The starting design is an antibody Fv that sits against a mostly helical face of nitrogen regulatory protein P-II from Streptacidiphilus.

Target sequence: MKLITAVLPASGFERVHEALRTLGIPGVTVTTVFARGVGPAHDEVYRGTRRRVELQPAVRLDLVTPDADAPDIVHVIAVAGVRGSIWVTPVERVVRIRTREWGETAL

Starting design: VH: DVKLVESGGGLVKLGGSLKLSCAASGFTLSNFAMSWVRQTPEKRLELVAVIRNSERLKYYPDTVKGRFTISRDNAQNTLYLQMSSLKSEDTALYYCARINTEETDAFDYWGQGTTLTVSS VL: DVVMTQTPLSLPVSLGDQASISCRSSQSLLNSYGDYLLHWYLQKPGQSPKLLIYKASNRFSGVPDRFSGSGSGTDFTLKISRVEAEDLGVYFCSQTVGVNLTFGGGTKLEIK

Co-folded model of the target and the binder:
């Protein structure tokens, strides 16, 4: 099992989410985050002082998938997205809480 | 040489079923995303189904979803399209086409096509 | 779905002319790798489509250098510098950014 994580600018998220939904990917967790490197840094005026803002609002997407599916899902995200980062983490065990199913059947 | 050969087309009544086959040679079918693309009598090209390298990842447009099933047999190096509940708008020339997701992201090789005619 | 619009529908030419075919998409075809996932195909009479140009500007293996592709974002062009008889047929563009892979309506290249 693999955990696929993507951090995307908000403007790129909807196309990625639609692609994953259309492919029938079962579980997707979406989190609002702040990230450096998802867009250009800019200056803001705060309490009369100009400062450099590097943390941008972004969307983090997480999903768990069988090892065999992970390369295709990474490619789908990369093709549908414009900017952002994707990384893949091994997952030791997956359990569906309601049914106590383990592994690929828990998805 | 990459080669794709479709077969199994024919004349089928409304509501009928038919299974198309595509024999692949010169490459391993499971290493590529594979697709069925049809050409209507009006000569428009339409995606019918995709099966990705991971055979669990399949896509169907709404026009055929629930009626058509793409599958493959890795031992026979053969792609299939099982069609059911056929409608007159399914009349077309059906192509088997390979998608190279590592290089072109395009339909890089096509078969000759097999014709499906749906009659009332 | 990404809608692909081709113009013209028919393009009459004389042999040796330059030809130019347009394809527009309803949304940007740019991906995370910096590629435009817009592709061109030629369907000669009685034949299946064959890939000519992939990722907007790359010639596929065996495609003559008189074929060139250009464009970005939503607006793309296929050019043929000197039309030969073997170039006659229907040209299609397609996109592969979406999960539903879609095609333009086609442009018929034919003799005046």
């Amino acid at each position: 099992m693999k955990l696929i994580t993507a951090v995307l600018p908000a403007s790129g998220f909807e196309r990625v989410h639609e692609a994953l939904r259309t492919l029938g990917i079962p579980g997707v967790t979406v989190t609002t985050v702040f990230a450096r490197g998802v867009g250009p840094a800019h200056d803001e005026v705060y309490r009369g002082t100009r400062r450099r803002v590097e943390l941008q609002p972004a969307v983090r997407l997480d999903l768990v998938t069988p090892d065999a599916d992970a390369p295709d899902i990474v490619h789908v995200i990369a093709v549908a997205g414009v900017r952002g980062s994707i990384w893949v983490t091994p997952v030791e065990r997956v359990v569906r809480i309601r049914t106590r199913e383990w592994g690929e059947t828990a998805l | 040489d990459v080669k794709l050969v479709e077969s199994g087309g024919g004349l089928v009544k409304l509501g009928g079923s038919l299974k198309l086959s595509c024999a692949a040679s010169g490459f391993t079918l499971s290493n590529f995303a594979m697709s069925w693309v049809r050409q209507t009598p009006e000569k428009r090209l339409e995606l019918v189904a995709v099966i990705r390298n991971s055979e669990r990842l399949k896509y169907y447009p709404d026009t055929v979803k629930g009626r058509f099933t793409i599958s493959r047999d890795n031992a026979q190096n053969t792609l299939y399209l099982q069609m059911s509940s056929l409608k007159s708008e399914d009349t077309a020339l059906y192509y088997c086409a390979r998608i190279n997701t590592e290089e072109t992201d395009a339909f890089d090789y096509w078969g000759q096509g097999t014709t499906l005619t749906v009659s009332s | 779905d990404v809608v692909m619009t081709q113009t013209p529908l028919s393009l009459p030419v004389s042999l040796g002319d330059q030809a130019s075919i347009s394809c527009r998409s309803s949304q940007s075809l740019l991906n995370s790798y910096g590629d435009y996932l817009l592709h061109w195909y030629l369907q000669k009479p009685g034949q299946s489509p064959k890939l000519l140009i992939y990722k907007a500007s790359n010639r596929f293996s065996g495609v003559p250098d008189r074929f060139s592709g250009s464009g970005s974002g939503t607006d793309f062009t296929l050019k043929i510098s000197r039309v030969e008889a073997e170039d006659l047929g229907v040209y299609f563009c397609s996109q592969t950014v979406g999960v539903n892979l879609t095609f333009g309506g086609g442009t018929k290249l034919e003799i005046k």

Numbering is sequential along each chain. Numbered binder residues are marked heavy-chain or light-chain, and all others belong to the target. The heavy-chain CDR2 loop covers Asp69 and Asp72, while its CDR3 reaches His75. The light-chain CDR1 meets Arg15 and the stretch from Ala78 to Val82, and its CDR3 lies against Arg15, Ala19, Thr22 and Leu23. However plausible, the structures and outcomes here are all computed, not measured.

## Variant 1

Problem: Heavy-chain p.Asn53Arg + heavy-chain p.Leu57Lys + light-chain p.Asn31Val replaces, in order, a backbone hydrogen-bond partner of Asp72, a leucine against Asp69, Asp72 and Ile73, and an asparagine against Val79. Is predicted binding better or worse?

Solution: Far worse, so the starting design remains the incumbent, the best so far. No reliable pose emerges, and no single mutation can be blamed.

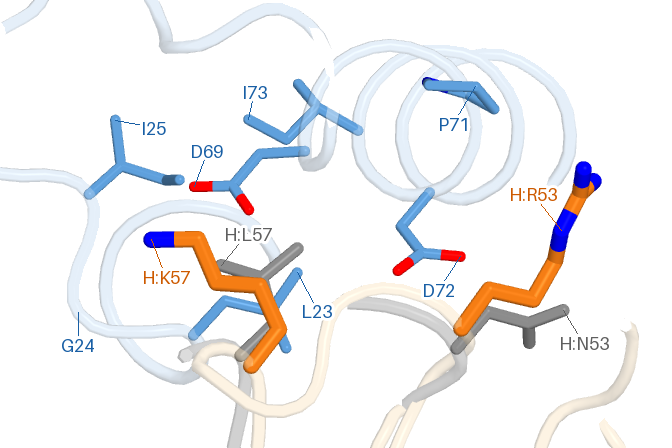
Heavy-chain p.Asn53Arg + p.Leu57Lys is shown with old side chains gray, new ones orange, and target residues, including Asp69, Asp72 and Ile73, blue. In every panel, a dashed line is a polar contact in that particular model; the description keeps to bonds found in a majority of the models.

## Variant 2

Problem: Light-chain Val97 rests against Arg15. With p.Val97Ile as the only difference, would binding remain the same?

Solution: No, it is predicted to decrease. The modelled placement is too uncertain to explain why.

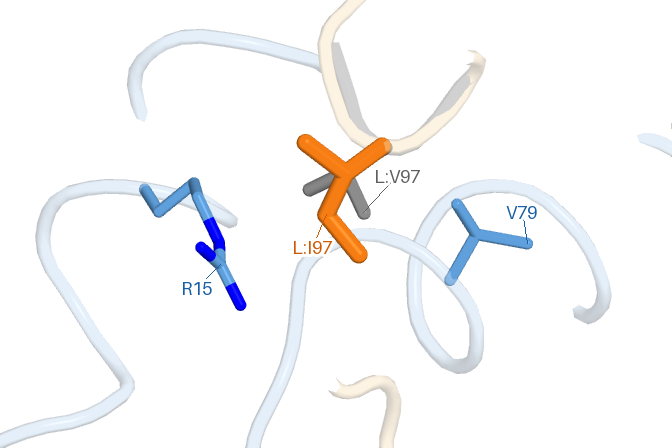
Light-chain p.Val97Ile appears with target Arg15 and Val79.

## Variant 3

Problem: Heavy-chain Arg52 lies against Asp72 and Val76. Could p.Arg52Lys cost the binder some grip?

Solution: Yes, the predicted grip loosens greatly. There is no dependable pose, but positive charge alone seems insufficient here.

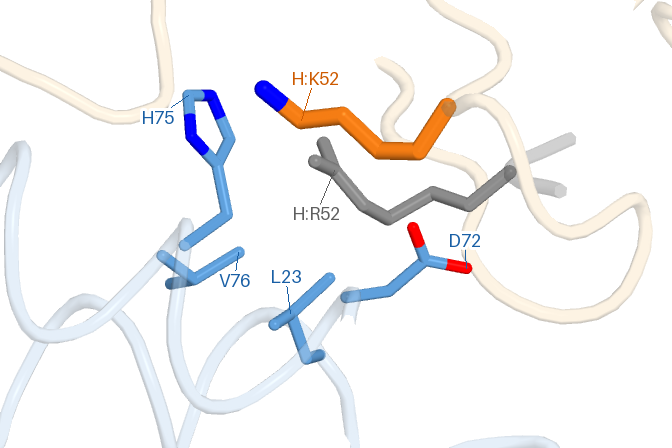
Heavy-chain p.Arg52Lys appears with target Leu23, Asp72 and Val76.

## Variant 4

Problem: Heavy-chain p.Arg52Thr + p.Arg56Phe replaces that same arginine and another that touches Pro66 and salt-bridges Asp69. What is the predicted effect on binding?

Solution: Strongly negative. Losing the salt bridge may contribute, but the pose is uncertain and the mutations cannot be separated.

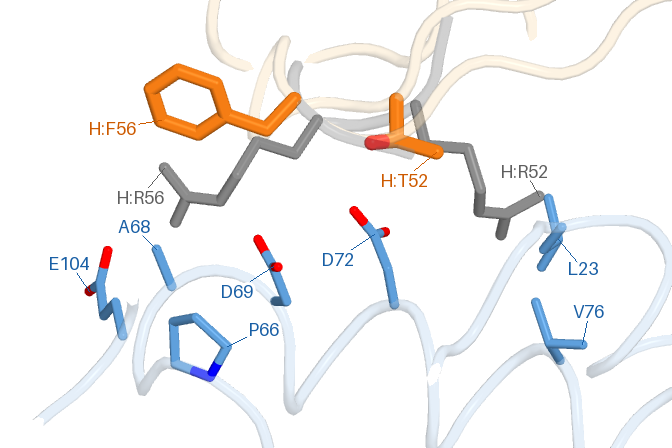
Heavy-chain p.Arg52Thr + p.Arg56Phe is laid onto the incumbent's pose near target Pro66, Asp69 and Asp72.

## Variant 5

Problem: Light-chain Asn31 contacts Val79. Is p.Asn31Ser an upgrade?

Solution: Yes, a predicted upgrade, and it is kept. Serine still touches Val79, while light-chain Ser32 gains a hydrogen bond to the Val82 backbone and light-chain Tyr33 gains one to His75. The smaller side chain probably lets the loop settle.

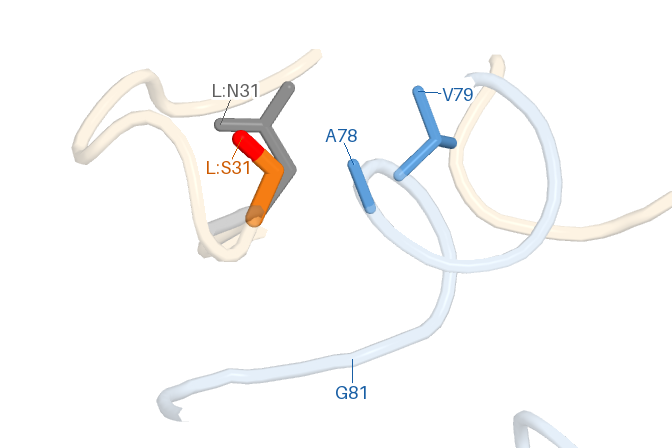
Light-chain p.Asn31Ser appears with target Ala78, Val79 and Gly81.

## Variant 6

Problem: Heavy-chain p.Arg52Leu removes the arginine beside Asp72 and Val76. Does the variant lose or gain affinity?

Solution: It gains predicted affinity and becomes the incumbent. Leucine fits against Leu23 and Asp72, suggesting that nonpolar contact serves this spot better than charge.

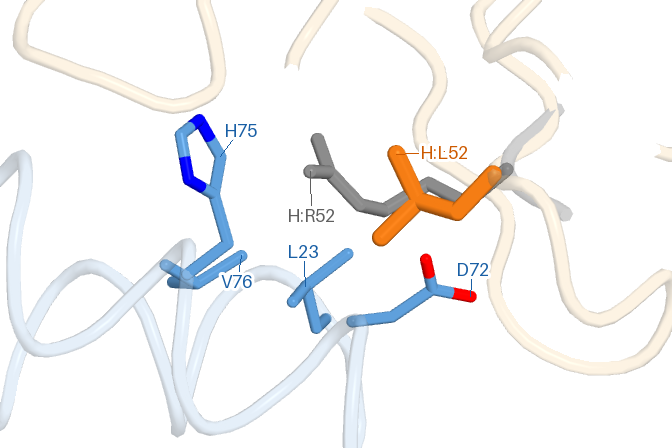
Heavy-chain p.Arg52Leu appears with target Leu23, Asp72 and Val76.

## Variant 7

Problem: Heavy-chain p.Leu52Asn + light-chain p.Ser32Tyr replaces that leucine and a serine hydrogen-bonded to the backbone of Ala78, Gly81 and Val82. Is modelled binding better or worse?

Solution: Worse. Asparagine hydrogen-bonds to Asp72 but leaves Leu23, and heavy-chain Asn53 and Ser54 lose their backbone bonds to Asp72. Tyrosine packs widely and bonds to the Arg83 backbone, but lacks serine's side-chain bonds. Either trade could be responsible.

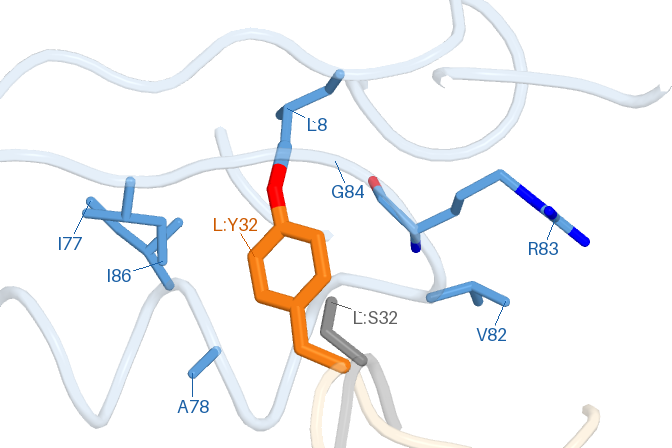
Light-chain p.Ser32Tyr appears with target Leu8, Ala78, Arg83 and Ile86.

## Variant 8

Problem: Heavy-chain p.Ala33Trp + light-chain p.Val97Ile changes an alanine with no steady contact and the valine against Arg15. Would binding remain the same?

Solution: No, it is predicted to increase, and both mutations are kept. Tryptophan hydrogen-bonds to Asp72 and covers His75 and Val76, while isoleucine still meets Arg15. Light-chain Tyr33 loses its His75 bond. Since isoleucine alone hurt in an earlier background, tryptophan filling unused space is the likelier cause, though it is not tested alone.

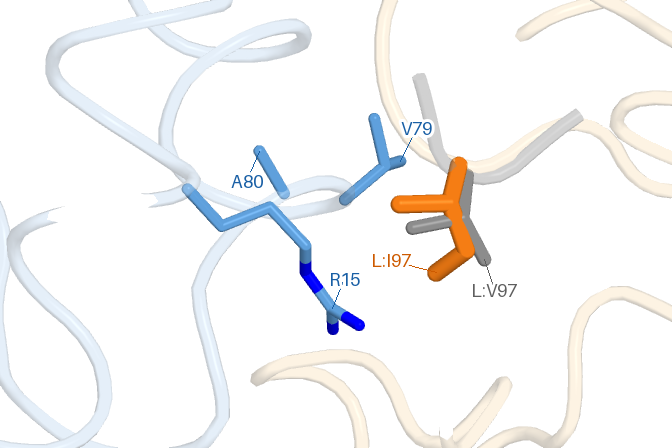
Light-chain p.Val97Ile appears with target Arg15, Val79 and Ala80.

## Variant 9

Problem: Heavy-chain p.Leu57Arg + p.Asp105Tyr replaces the leucine against Asp69, Asp72 and Ile73 and an aspartate hydrogen-bonded to His75. Could this cost some grip?

Solution: Yes, the computed grip loosens. Arginine salt-bridges Asp69 and bonds to the backbone of Leu23 and Gly24, but leaves Ile73. Tyrosine touches His75 and Val79 without the hydrogen bond. The new contacts apparently do not repay those lost.

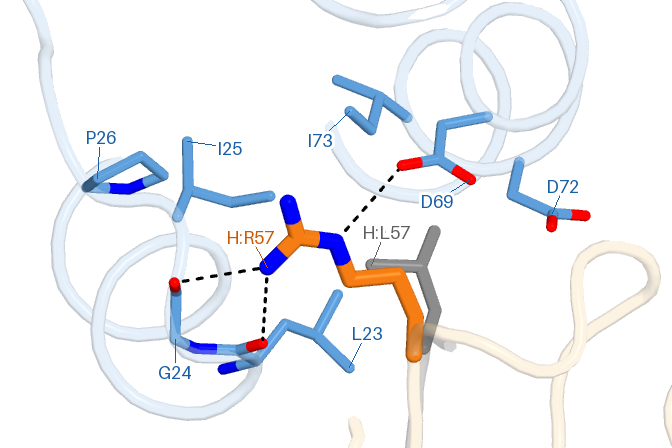
Heavy-chain p.Leu57Arg appears with target Leu23, Gly24, Asp69 and Ile73.

## Variant 10

Problem: Heavy-chain p.Asn53Lys + p.Lys58Thr changes an asparagine that touches Asp72 and shares a backbone bond with it, and a lysine grazing Thr22 and Leu23. What is the predicted effect?

Solution: Neutral, so the incumbent stays. The new lysine repeats the Asp72 contacts and threonine only brushes Leu23, which probably explains the tie.

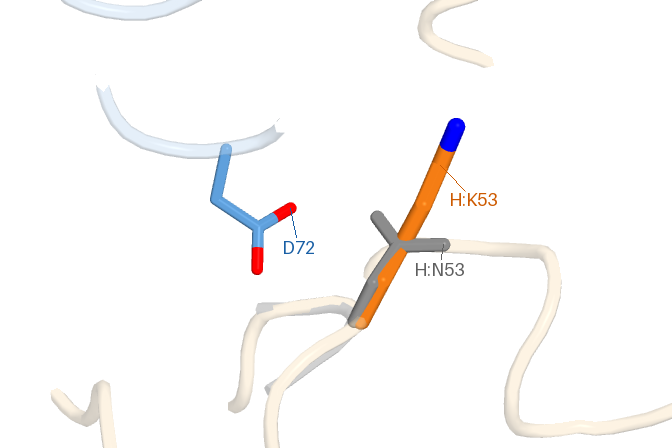
Heavy-chain p.Asn53Lys appears with target Asp72.

## Variant 11

Problem: Heavy-chain Asp105 hydrogen-bonds to His75. Is p.Asp105Trp an upgrade?

Solution: No, a predicted downgrade. Tryptophan lies against His75 and Val79 without that bond, and light-chain Ser32 loses side-chain bonds to Gly81 and Val82. The same losses accompany tyrosine here, suggesting that a small polar partner suits His75 better than aromatic bulk.

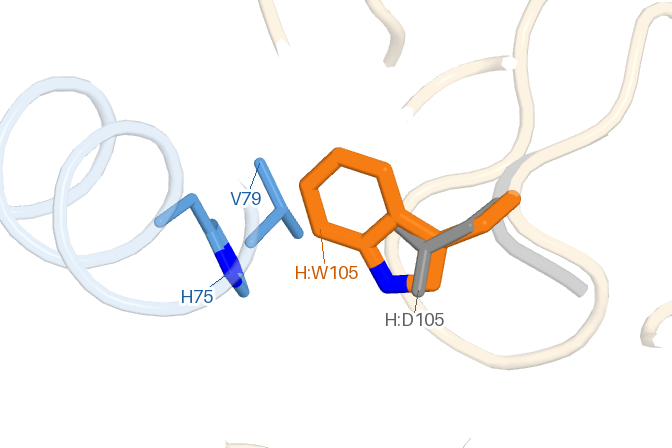
Heavy-chain p.Asp105Trp appears with target His75 and Val79.

## Variant 12

Problem: Heavy-chain p.Asn53Arg + light-chain p.Leu37Gln + light-chain p.Val99Thr alters the asparagine at Asp72, a leucine against Val79, and a valine against Thr22 and Leu23. Is affinity lost or gained?

Solution: Predicted affinity is gained, and all three mutations carry forward. Arginine adds a salt bridge to Asp72, although heavy-chain Ser54 and Leu57 let go of that residue. Glutamine keeps the Val79 contact, and threonine hydrogen-bonds to Thr22 while touching Ala19 and Leu23. Both new polar pairings plausibly help, but neither is isolated.

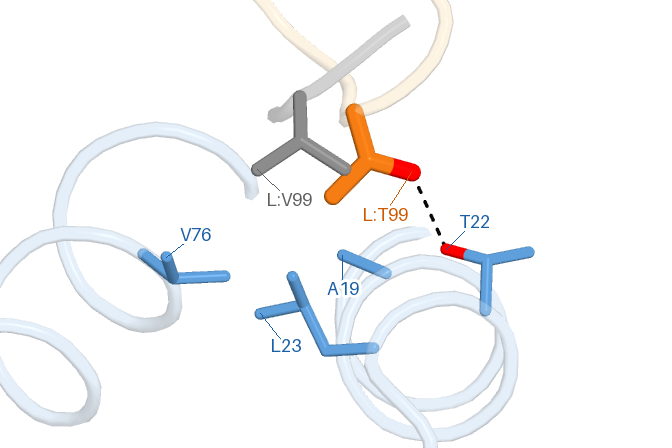
Light-chain p.Val99Thr appears with target Ala19, Thr22 and Leu23.

## Variant 13

Problem: Light-chain Thr96 only skims Val79. Does p.Thr96Ser leave binding better or worse?

Solution: Neither; predicted binding is about equal, and the incumbent stays. Serine is just as peripheral. Light-chain Thr99 loses its Thr22 bond and Ala19 contact, so these may not be essential.

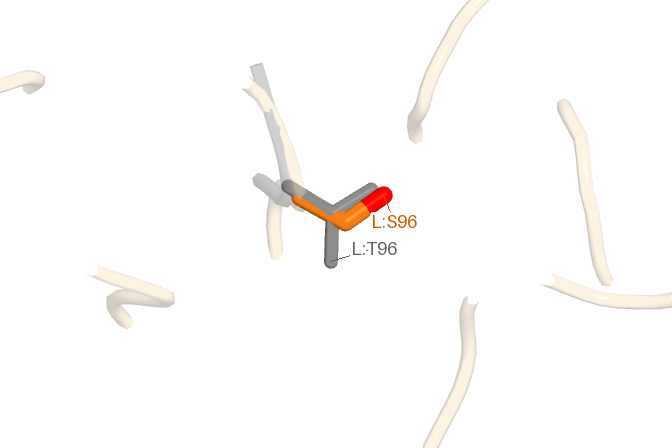
Light-chain p.Thr96Ser is shown with no target residue close enough to draw.

## Variant 14

Problem: Heavy-chain p.Glu55Ser + heavy-chain p.Glu102Tyr + light-chain p.Tyr36Asn changes residues with no lasting target contact. Would binding remain the same?

Solution: Yes, it is predicted to stay about the same, and none is kept. The replacements also make no steady contact, a likely reason. Light-chain Leu30 loses its Arg15 bond and light-chain Tyr33 leaves His75, without evident cost.

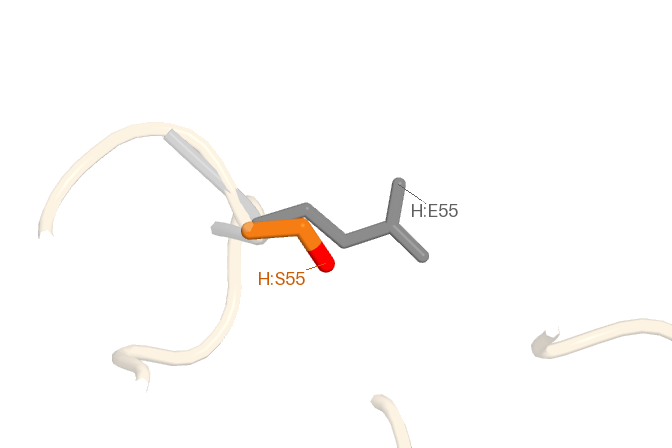
Heavy-chain p.Glu55Ser is shown with no target residue in drawing range.

## Variant 15

Problem: Light-chain p.Tyr33Gly + p.Gly98Phe replaces a tyrosine that bonds to His75 and touches Ala78 and Val79, and a glycine without steady contact. Could this cost some grip?

Solution: No, the modelled grip stays about as before, and the incumbent stands. Glycine gives up the tyrosine's contacts, while phenylalanine meets Arg15, Glu18 and Ala19. A loss and a gain may cancel.

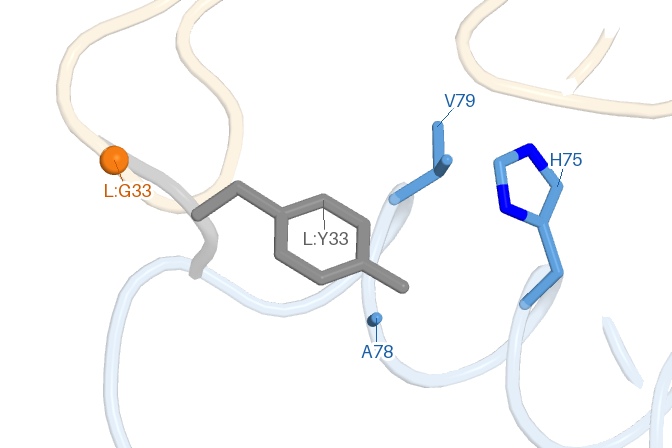
Light-chain p.Tyr33Gly appears with target His75, Ala78 and Val79.

## Variant 16

Problem: Heavy-chain p.Leu57Pro + heavy-chain p.Asp105Ser + light-chain p.Ser32Arg replaces the leucine against Asp69 and Ile73, the aspartate bonded to His75, and the serine bonded to the backbone of Ala78 and Gly81 through Arg83. What is the predicted effect?

Solution: Negative. Proline loses Ile73, and the new serine scarcely reaches His75. Arginine keeps the backbone-to-backbone bonds but trades the hydroxyl's network for a bond to Gly84. Any of these losses could matter.

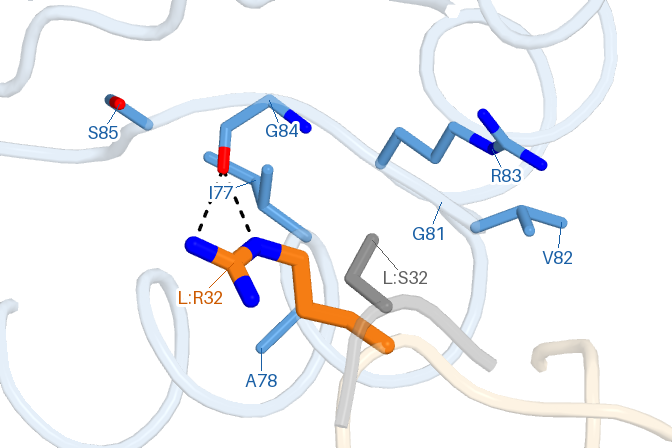
Light-chain p.Ser32Arg appears with target Ala78 and Gly81 through Ser85.

## Variant 17

Problem: Heavy-chain p.Leu52Glu + light-chain p.Gln27Val + light-chain p.Ser32Asn replaces the leucine against Leu23 and Asp72, a glutamine hydrogen-bonded to Arg15, and that same backbone-binding serine. Is it an upgrade?

Solution: No, a large predicted downgrade. Glutamate puts negative charge beside Asp72, valine hardly reaches Arg15, and asparagine shifts the side-chain bonding to the Arg83 and Gly84 backbone. Light-chain Ser28 and Leu30 also lose their Arg15 bonds. Repulsion and lost hydrogen bonds probably combine.

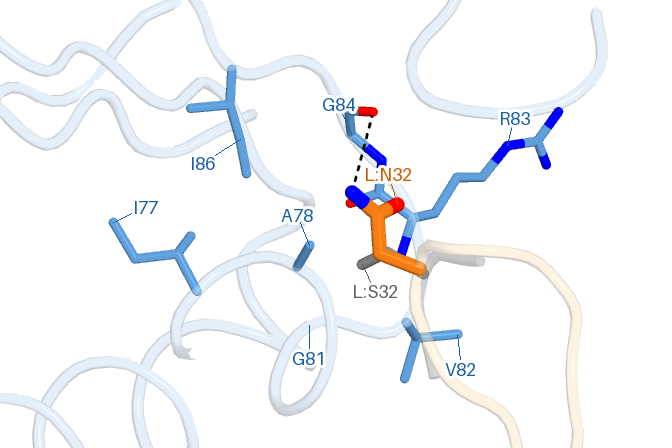
Light-chain p.Ser32Asn appears with target Ala78 and Gly81 through Gly84.

## The resulting design

The best design overall is: VH: DVKLVESGGGLVKLGGSLKLSCAASGFTLSNFWMSWVRQTPEKRLELVAVILRSERLKYYPDTVKGRFTISRDNAQNTLYLQMSSLKSEDTALYYCARINTEETDAFDYWGQGTTLTVSS VL: DVVMTQTPLSLPVSLGDQASISCRSSQSLLSSYGDYQLHWYLQKPGQSPKLLIYKASNRFSGVPDRFSGSGSGTDFTLKISRVEAEDLGVYFCSQTIGTNLTFGGGTKLEIK

It carries heavy-chain p.Ala33Trp + p.Arg52Leu + p.Asn53Arg and light-chain p.Asn31Ser + p.Leu37Gln + p.Val97Ile + p.Val99Thr. It is predicted to bind far better than the start, with a confidently modelled interface.

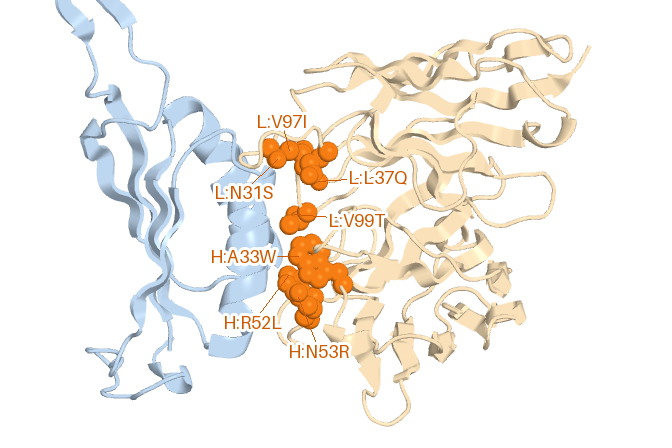
The whole complex shows the target pale blue, the binder pale orange, and side chains changed from the start as orange spheres.

## What the target wants

Around the target's acidic Asp69 and Asp72, the predictions favor a mix of packing and positive charge. The best design has leucines at heavy-chain 52 and 57 reaching Leu23 and Ile73, tryptophan at heavy-chain 33, and salt-bridging arginines at heavy-chain 53 and 56.

Further along that helix, they favor small polar residues: aspartate at heavy-chain 105 for His75, and serines at light-chain 31 and 32, where the helix ends and offers its backbone for hydrogen bonds. Light-chain Gln27, Ile97 and Thr99 cover the helix bearing Arg15 and Thr22. Only heavy-chain Leu52 and light-chain Ser31 show predicted gains as single mutations.

The predictions disfavor lysine at heavy-chain 52 and aromatic bulk at heavy-chain 105. Less certainly, because the evidence comes from combined mutations, they also argue against negative charge beside Asp72, replacing heavy-chain Arg56 or Leu57, and enlarging light-chain Ser32, even when the larger residue touches more of the target.